Target: DUF2383 domain-containing protein from Dyadobacter, MENVKDIVKQVIKIWRLFKTQQSALAVAMRQDVSYEMRNLLSRDYMICLVIKKEMANLYDSLKCCMRDGCITRPDQHYADTTVPSDDVNMAFSKIVNVHQQIITEYRILLDLIKDTSINASILHQHLDQMEKMSEDLSARPPALIL

Starting binder: MRDSKSKYQRQFLRNFLDYLVQYLRQKGYPDITPETLLDVLRDLIEDDEEFSSILERFDEDEIEEIIEEVLQ

Backbone model:
């Protein structure tokens, strides 16, 4: 009767997107980018890491509802979907695209939980942070100085 | 030179910790000590191989130095 399985799948999907984002950010930060770009990437990395941890905690709390049938750990099958790139422009494009995808998937998650007892407040806080970060990414300084 | 990995990685960690301290203060932790910040870092590393591998490039003295800079 419960849609807990669908909610868990969505939480895992979002968690994997944050993992992908961190990998893309790590690639971008290895490049010789401007100080302002590095500062922006560092902030995005911090936000993603903290929110990913909070999503892992949500997953753990939902896992008991699935009676031990939890096998969907975040493993290398999904965590390694992105192509590593030494091209800072490709890495940044990936960062922007994954960020938009996270926002979309959060809205889906919020719809899935609207009739449940799950704490929507923390998810709205996550979404607000991601939307603000998306605005900052859109207004970004030049990746390289020419 | 421009491709000095240690310089960029130090800048990354410094900025990361600065934002983390700001985040923790916003969440209601008014007095963040070096010990508290290290505990948070250890918690974040526990489940994240990517972040752990980034931190492994710094020795403990260097991490403590950066923390002191961030906390003033």
């Amino acid at each position: 009767m419960e849609n807990v399985k669908d909610i868990v799948k969505q939480v895992i999907k979002i968690w994997r997107l944050f993992k992908t984002q961190q990998s893309a950010l790590a690639v971008a930060m290895r490049q010789d980018v401007s100080y302002e770009m590095r500062n922006l990437l560092s902030r995005d990395y911090m936000i993603c890491l903290v929110i990913k941890k909070e999503m892992a905690n949500l997953y753990d709390s939902l896992k008991c509802c699935m009676r031990d049938g939890c096998i969907t750990r975040p493993d290398q099958h999904y965590a390694d979907t992105t192509v590593p790139s030494d091209d800072v422009n490709m890495a940044f494009s990936k960062i922007v695209n994954v960020h938009q995808q996270i926002i979309t998937e959060y809205r889906i998650l919020l719809d899935l939980i609207k009739d449940t007892s799950i704490n929507a407040s923390i998810l709205h806080q996550h979404l607000d942070q991601m939307e603000k970060m998306s605005e900052d990414l859109s207004a970004r300084p030049p990746a390289l100085i020419l | 030179m421009r491709d000095s990995k240690s310089k960029y990685q130090r800048q990354f960690l410094r900025n990361f910790l600065d934002y983390l301290v700001q985040y923790l203060r916003q969440k209601g932790y008014p007095d963040i000590t070096p010990e508290t910040l290290l505990d948070v870092l250890r918690d974040l590393i526990e489940d994240d191989e990517e972040f752990s591998s980034i931190l492994e490039r710094f020795d403990e003295d260097e991490i403590e130095e950066i923390i002191e800079e961030v906390l003033q």

No laboratory measurement lies behind what follows: the structures and the effects on binding are all computational predictions.

### Trial 1: Q11M/E49A

In the starting design, the template for this trial, the binder's Gln11 sits on helix 1, where it touches the target's Arg38 and hydrogen-bonds to it. The binder's Glu49, in a loop, has no lasting contact. What happens when Gln11 becomes Met and Glu49 becomes Ala?

Result: Predicted binding is greatly reduced, and the template stays as it was. The model finds no reliable placement for this variant, so its contacts cannot be compared. One likely factor is that Met cannot replace the hydrogen bond Gln11 makes to Arg38, though the two substitutions are not separated here.

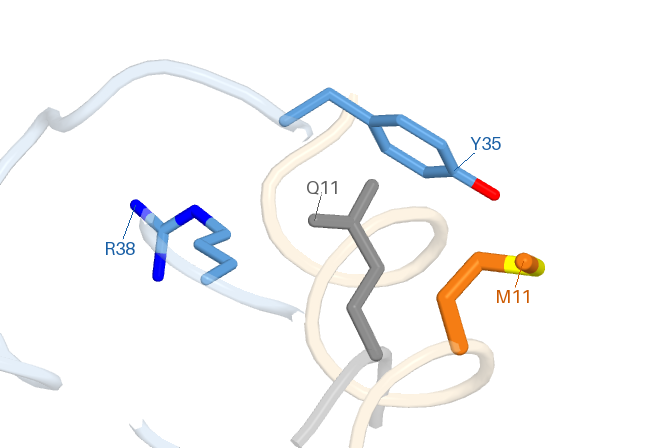
Q11M near the target's Tyr35 and Arg38, with the old side chain in gray, the new one in orange and target residues in blue. Throughout, dashed lines are the polar contacts of just the one model drawn; the discussion ignores those that don't recur across predictions.

### Trial 2: F12Y/E50M

The binder's Phe12, on helix 1, rests against the target's Met29, Ser42 and Tyr45. Its Glu50, in the loop before helix 3, only grazes the target. Does a hydroxyl at position 12, together with an uncharged Met at position 50, help?

Result: The variant is predicted to bind better and becomes the template, carrying both substitutions. Tyr12 now hydrogen-bonds to the backbone of the target's Met29 and touches Met29, Arg38 and Ser42. Met50 lies against Ala26, Met29 and Tyr45. The whole pose shifts, and the binder's Gln11 and Asn15 gain hydrogen bonds too. A nonpolar Met probably suits that patch better than a loosely placed Glu, but the pair was tested together.

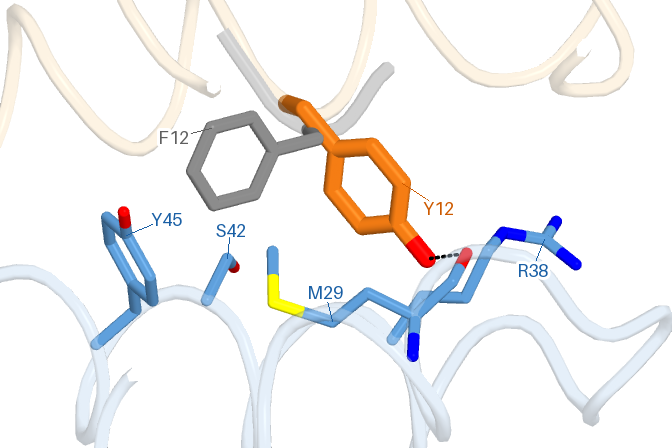
F12Y beside the target's Met29, Arg38, Ser42 and Tyr45.

### Trial 3: Y12M

Tyr12 of the binder now has its hydrogen bond to Met29's backbone, plus contacts with the target's Met29, Arg38 and Ser42. Can a flexible, nonpolar Met do the same job alone?

Result: This variant ranks lower, so Tyr12 stays. Met12 keeps only its contact with Ser42, and the binder's Tyr8 loses its hydrogen bond to the target's Asp32. The likely reason is that Met has no hydroxyl with which to replace Tyr12's hydrogen bond.

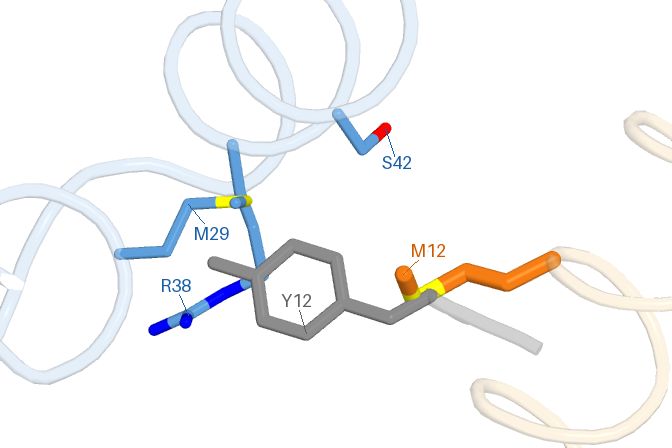
Y12M beside the target's Met29, Arg38 and Ser42.

### Trial 4: Y8K/Y19A/L20Y/M50E

Three of these residues lie on the binder's helix 1. Tyr8 hydrogen-bonds to the target's Asp32 and touches Arg38; Tyr19 reaches Met46, Ile47 and Val50 and hydrogen-bonds to Gln129; Leu20 covers Met46. Met50, in the loop, meets Ala26, Met29 and Tyr45. How does the interface respond when all four change?

Result: Predicted affinity decreases, and the template is kept. Lys8 touches only Arg38, and Ala19 is left with Arg43 and Met46. Tyr20 adds Val50 to its Met46 contact, while Glu50 forms a salt bridge with Arg30 and still touches Tyr45. The small Ala19 probably gives up too much surface, but no single substitution can be blamed.

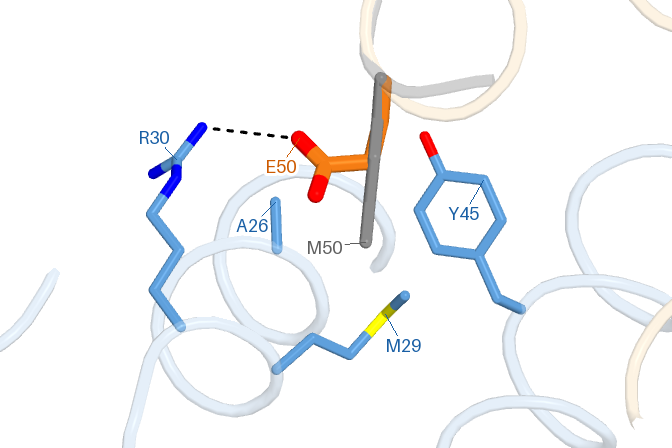
M50E beside the target's Ala26, Met29, Arg30 and Tyr45.

### Trial 5: Y8Q/Q11E/L20A/D43F

Tyr8 and Leu20 of the binder have the contacts just described. Gln11 touches the target's Tyr35 and Arg38, with hydrogen bonds to Arg38, Asn39 and the backbone of Tyr35. Asp43, on helix 2, lies loosely near Lys53. Would this new mix of polar, charged, small and aromatic side chains serve better?

Result: The modelled interaction gets much weaker, and the template does not change. Gln8 hydrogen-bonds to the backbones of Met29 and Gln31, Glu11 gains a salt bridge with Arg38, and Phe43 rests on Lys53. Ala20, however, has no lasting contact. Its short side chain probably leaves the target's Met46 uncovered, although the four effects cannot be told apart.

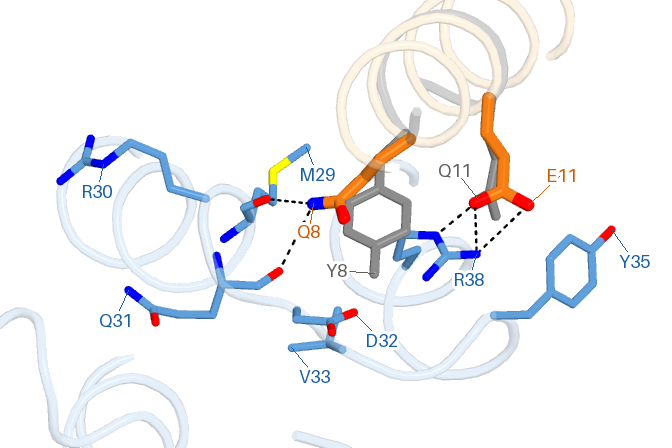
Y8Q and Q11E near the target's Met29, Arg30, Gln31, Asp32, Val33, Tyr35 and Arg38.

### Trial 6: Y23V/D48A

The binder's Tyr23, near the end of helix 1, touches the target's Val50 and Glu54 and hydrogen-bonds to Glu54. Asp48, in the loop, hydrogen-bonds to Tyr45 and also touches Leu49. Are these polar groups needed?

Result: The variant is predicted to bind worse and is set aside. Val23 makes no steady contact, and Ala48 keeps only Leu49. Two new hydrogen bonds from the binder's own backbone, Asp47 to Lys52 and Met50 to Tyr45, do not make up the difference. Losing side chains that can hydrogen-bond is a plausible cause, with the two positions' shares unknown.

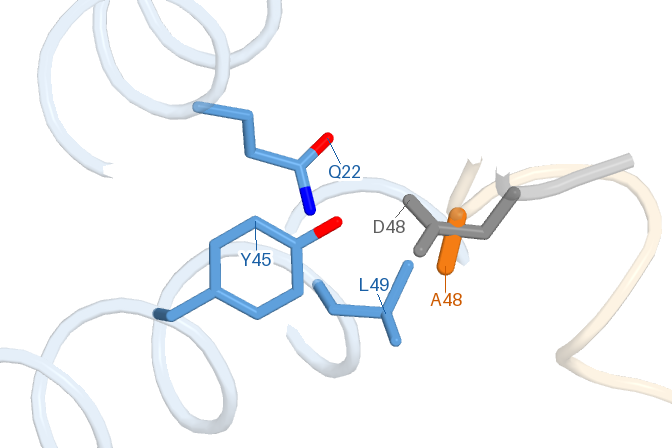
D48A beside the target's Gln22, Tyr45 and Leu49.

### Trial 7: Y8I

Tyr8 sits near the start of the binder's helix 1, hydrogen-bonded to the target's Asp32 and touching both Asp32 and Arg38. What if a smaller, purely nonpolar Ile takes its place?

Result: Predicted binding is improved, and Ile8 joins Tyr12 and Met50 in the template. Ile8 touches only Arg38, and the hydrogen bond to Asp32 is gone. The listed contacts therefore do not explain the gain.

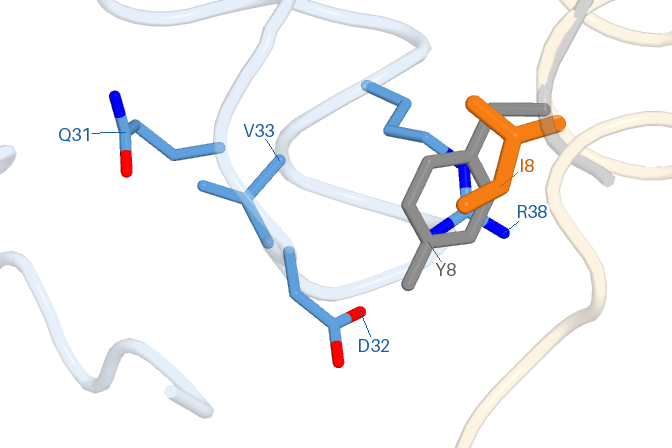
Y8I near the target's Gln31, Asp32, Val33 and Arg38.

### Trial 8: M1Q/Q11R/Y23F/D43N

The binder's Met1 has no steady contact. Gln11 and Tyr23 have their hydrogen bonds, to Arg38, Asn39 and Tyr35's backbone for the first and to Glu54 for the second, and Asp43 stays loosely near Lys53. Could a positive charge at position 11 work alongside three milder changes?

Result: The variant ranks lower, leaving the template in place. Arg11 forms a salt bridge with the target's Asp32 but also sits close to the like-charged Arg38. Phe23 touches Met46 and Val50 without the bond to Glu54, Asn43 hydrogen-bonds to Lys53 through its backbone, and Gln1 remains free. Repulsion between Arg11 and Arg38 is a reasonable suspect, not an isolated cause.

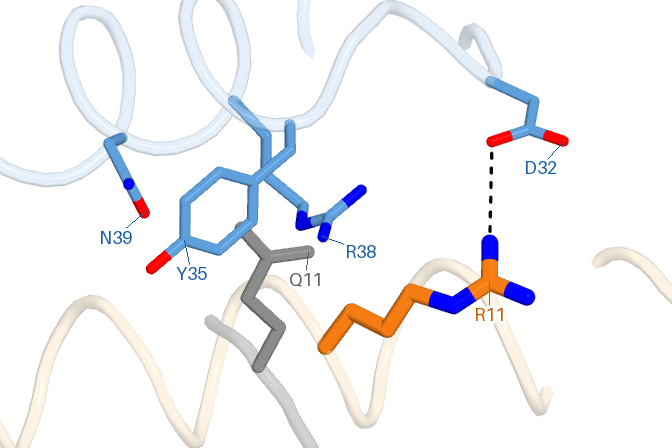
Q11R near the target's Asp32, Tyr35, Arg38 and Asn39.

### Trial 9: Y12M/N15G/M50E/S53W

Tyr12 and Met50 of the binder have the contacts gained in trial 2. Asn15, on helix 1, hydrogen-bonds to the target's Asn39 and Ser42, while Ser53, on helix 3, has no steady contact. Can Met12 and Glu50 work in this new company?

Result: The modelled interaction gets stronger, and all four substitutions enter the template beside Ile8. Met12 touches Met29 and Arg38, and Gly15 merely skims its neighbors. Glu50 pairs with Arg30 while still meeting Ala26 and Tyr45, and the binder's Glu49 gains a salt bridge with Lys19. Trp53 touches nothing steadily. The added charge pairs may help, but Met12 and Glu50 both appeared in lower-ranked variants earlier, so the benefit seems to depend on context.

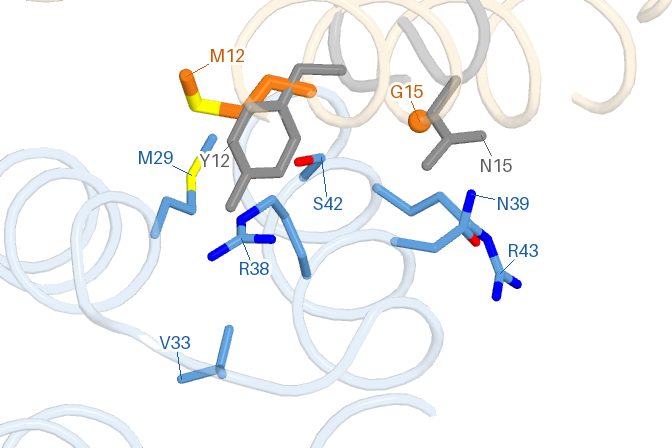
Y12M and N15G beside the target's Met29, Val33, Arg38, Asn39, Ser42 and Arg43.

### Trial 10: I8K/E46K/F51M/R57Y

Ile8 of the binder touches the target's Arg38, and Phe51, in the loop, rests against Ala26, Met29 and Tyr45. Glu46 on helix 2 and Arg57 on helix 3 have no steady contact. Do two new positive charges and a swap of nonpolar side chains matter?

Result: Predicted binding is essentially unchanged, so the template stands. Lys8 forms a salt bridge with Asp32 and hydrogen-bonds to Arg30's backbone, but it also lies near Arg38. Met51 keeps all of Phe51's contacts, while Lys46 and Tyr57 remain free. Lys8's attraction to Asp32 may be offset by repulsion from Arg38.

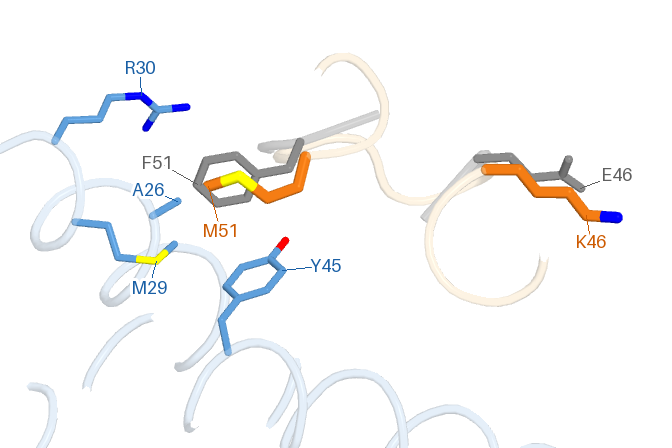
F51M and E46K, with the target's Ala26, Met29, Arg30 and Tyr45.

### Trial 11: L20F/E46K

On the binder's helix 1, Leu20 covers the target's Met46. Glu46 still points at nothing in particular. Would an aromatic ring cover Met46 better, with Lys at position 46?

Result: Predicted affinity decreases, and Leu20 and Glu46 remain. Phe20 still touches Met46, but Glu49 loses its salt bridge with Lys19, and Phe51 loses Ala26 and Met29. The bulkier ring may disturb the fit, though E46K came with it.

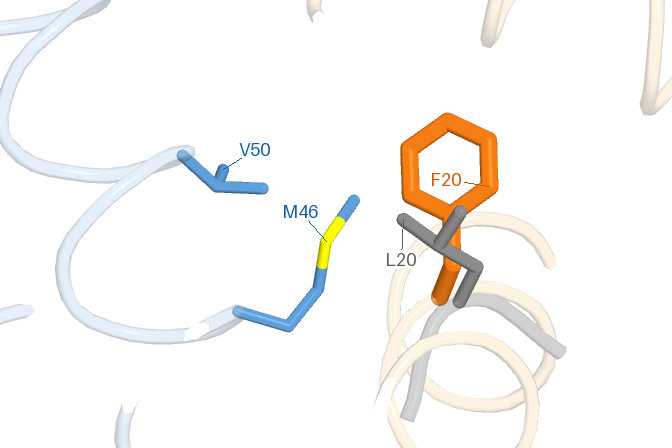
L20F beside the target's Met46 and Val50.

### Trial 12: L20Y

The binder's Leu20 again starts with its single contact, the target's Met46. How does Tyr fare when nothing else changes?

Result: The variant is predicted to bind worse, and Leu20 is kept. Tyr20 reaches Val50 as well as Met46, yet the same contacts of Glu49 and Phe51 disappear as in trial 11. This isolates position 20, and the larger side chain probably gains local contact at the expense of the surrounding fit.

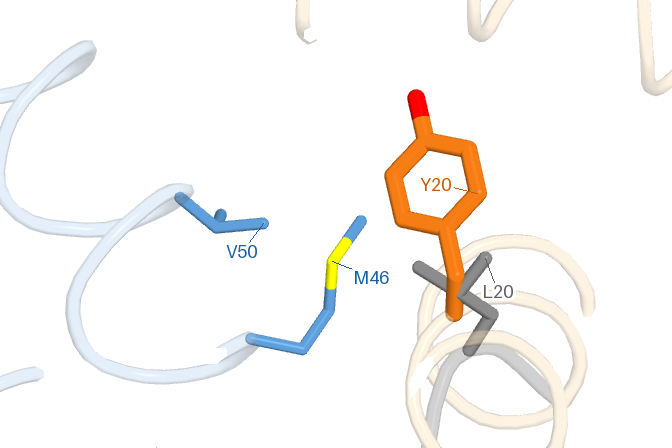
L20Y beside the target's Met46 and Val50.

### Trial 13: Q11K

In the current template, the binder's Gln11 touches the target's Tyr35 and Arg38 and hydrogen-bonds to Arg38. Can Lys, long and positively charged, replace it?

Result: The variant ranks far lower, and Gln11 stays. Lys11 touches Arg38 but loses both the hydrogen bond and Tyr35. As the only substitution, it points to the likely cost of placing a positive charge beside Arg38.

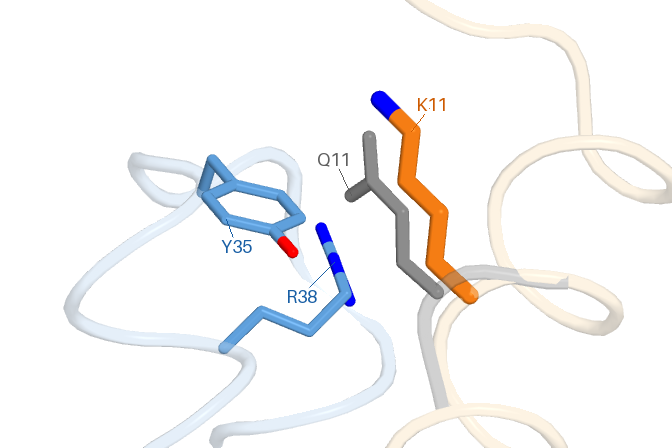
Q11K beside the target's Tyr35 and Arg38.

### Trial 14: I45V

Ile45 lies on the binder's helix 2 and has no steady contact with the target. Does trimming it slightly, to Val, make any difference?

Result: Predicted binding is greatly reduced, and Ile45 is retained. Val45 also touches nothing on the target, but Glu49 loses Lys19, and Phe51 loses Ala26 and Met29. Residue 45's own contacts do not explain the drop; a change in packing inside the binder is only a possibility.

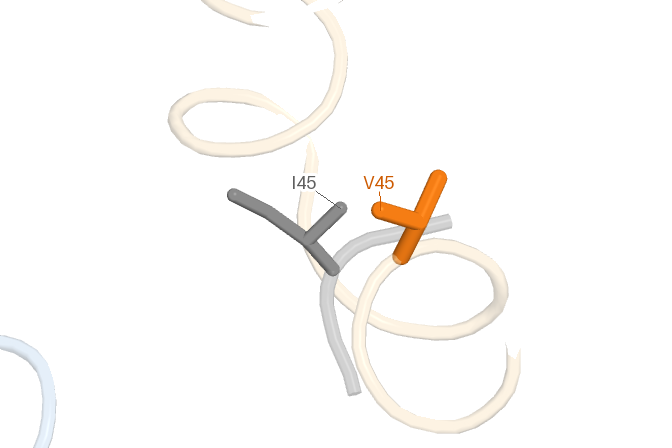
I45V, a position with no target residue close enough to be drawn.

### Trial 15: K5E/Q11E/Y19I/F51A

The binder's Lys5 is free of the target. Gln11 and Phe51 have the contacts already described, and Tyr19 touches Arg43, Met46, Ile47 and Val50 while hydrogen-bonding to Gln129. What follows from changing all four?

Result: The modelled interaction becomes far weaker, and the template is unchanged. Glu11 only brushes Tyr35, Ile19 keeps Arg43 and Met46, Ala51 touches only Leu49, and Glu5 stays free. Replacing two aromatic side chains with smaller ones probably costs contact area, but the shares are unresolved.

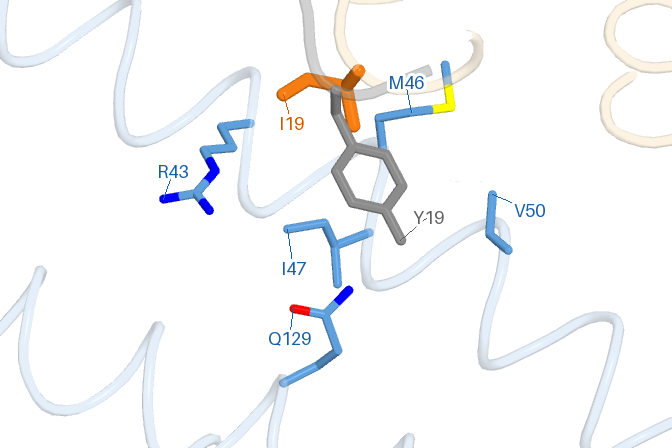
Y19I beside the target's Arg43, Met46, Ile47, Val50 and Gln129.

### Trial 16: M12K/K27H/D48H/E49N

The binder's Met12 touches the target's Met29 and Arg38, and Lys27 hovers near Ile122 and Gln125. In the loop, Asp48 hydrogen-bonds to Tyr45 and Glu49 pairs with Lys19. Can the interface accommodate this change of charges?

Result: Predicted affinity decreases sharply, and the template is retained. The model offers no dependable pose, so new contacts cannot be read. Losing Glu49's negative charge opposite Lys19 may contribute, but the four substitutions are not separated.

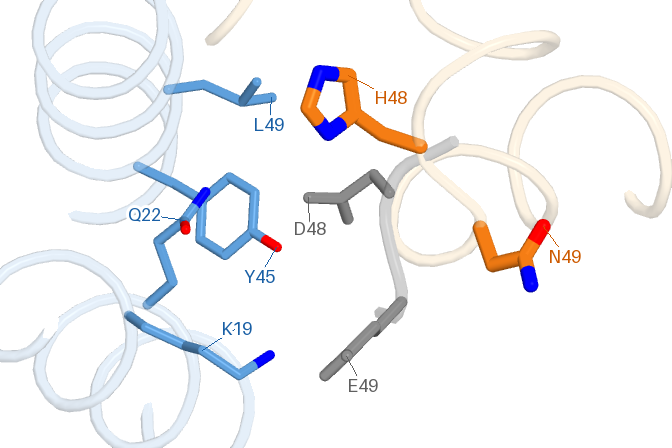
D48H and E49N laid onto the earlier design's pose, near the target's Lys19, Gln22, Tyr45 and Leu49.

### The best design and what this target wants

The best design overall is the variant from trial 9, predicted to bind far better than the start. It differs from the start by Y8I, F12M, N15G and S53W; position 50 has returned to Glu.

Final binder: MRDSKSKIQRQMLRGFLDYLVQYLRQKGYPDITPETLLDVLRDLIEDDEEFSWILERFDEDEIEEIIEEVLQ

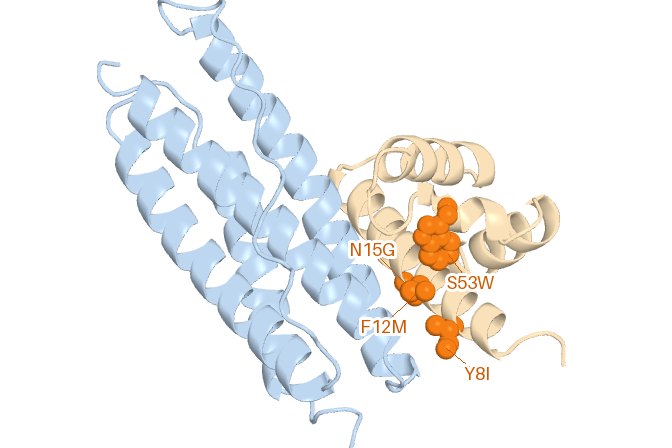
The final complex, with the target in pale blue, the binder in pale orange and the side chains that differ from the start as orange spheres.

The predictions favor a binder whose helix 1 covers the target's Met46 and Val50 with nonpolar and aromatic side chains. Leu20 is the clearest case: Tyr alone ranks lower, as do combinations containing Ala or Phe. Tyr19 and Tyr23 add hydrogen bonds to Gln129 and Glu54, and every combination that replaces either one ranks lower. Phe16 sits among Met29, Ser42, Tyr45 and Met46 but was never varied.

Position 11 favors Gln, neutral and able to hydrogen-bond beside Arg38. Lys alone is strongly disfavored, and combinations with Met, Glu or Arg also do worse. At position 8, Ile beats Tyr, while Lys holds level in one combination.

In the loop, position 51 favors a large nonpolar side chain against Ala26, Met29 and Tyr45: Phe, or perhaps Met. Acidic Asp48 and Glu49 suit Tyr45 and Lys19, though their replacements were tested only in combinations. Positions 12 and 50 depend on context, so Met12 and Glu50 are best treated as part of a set.

What to avoid, on these predictions, is positive charge beside Arg38 at position 11, a changed size at Leu20, and the assumption that a residue without target contacts, such as Ile45, is free to change.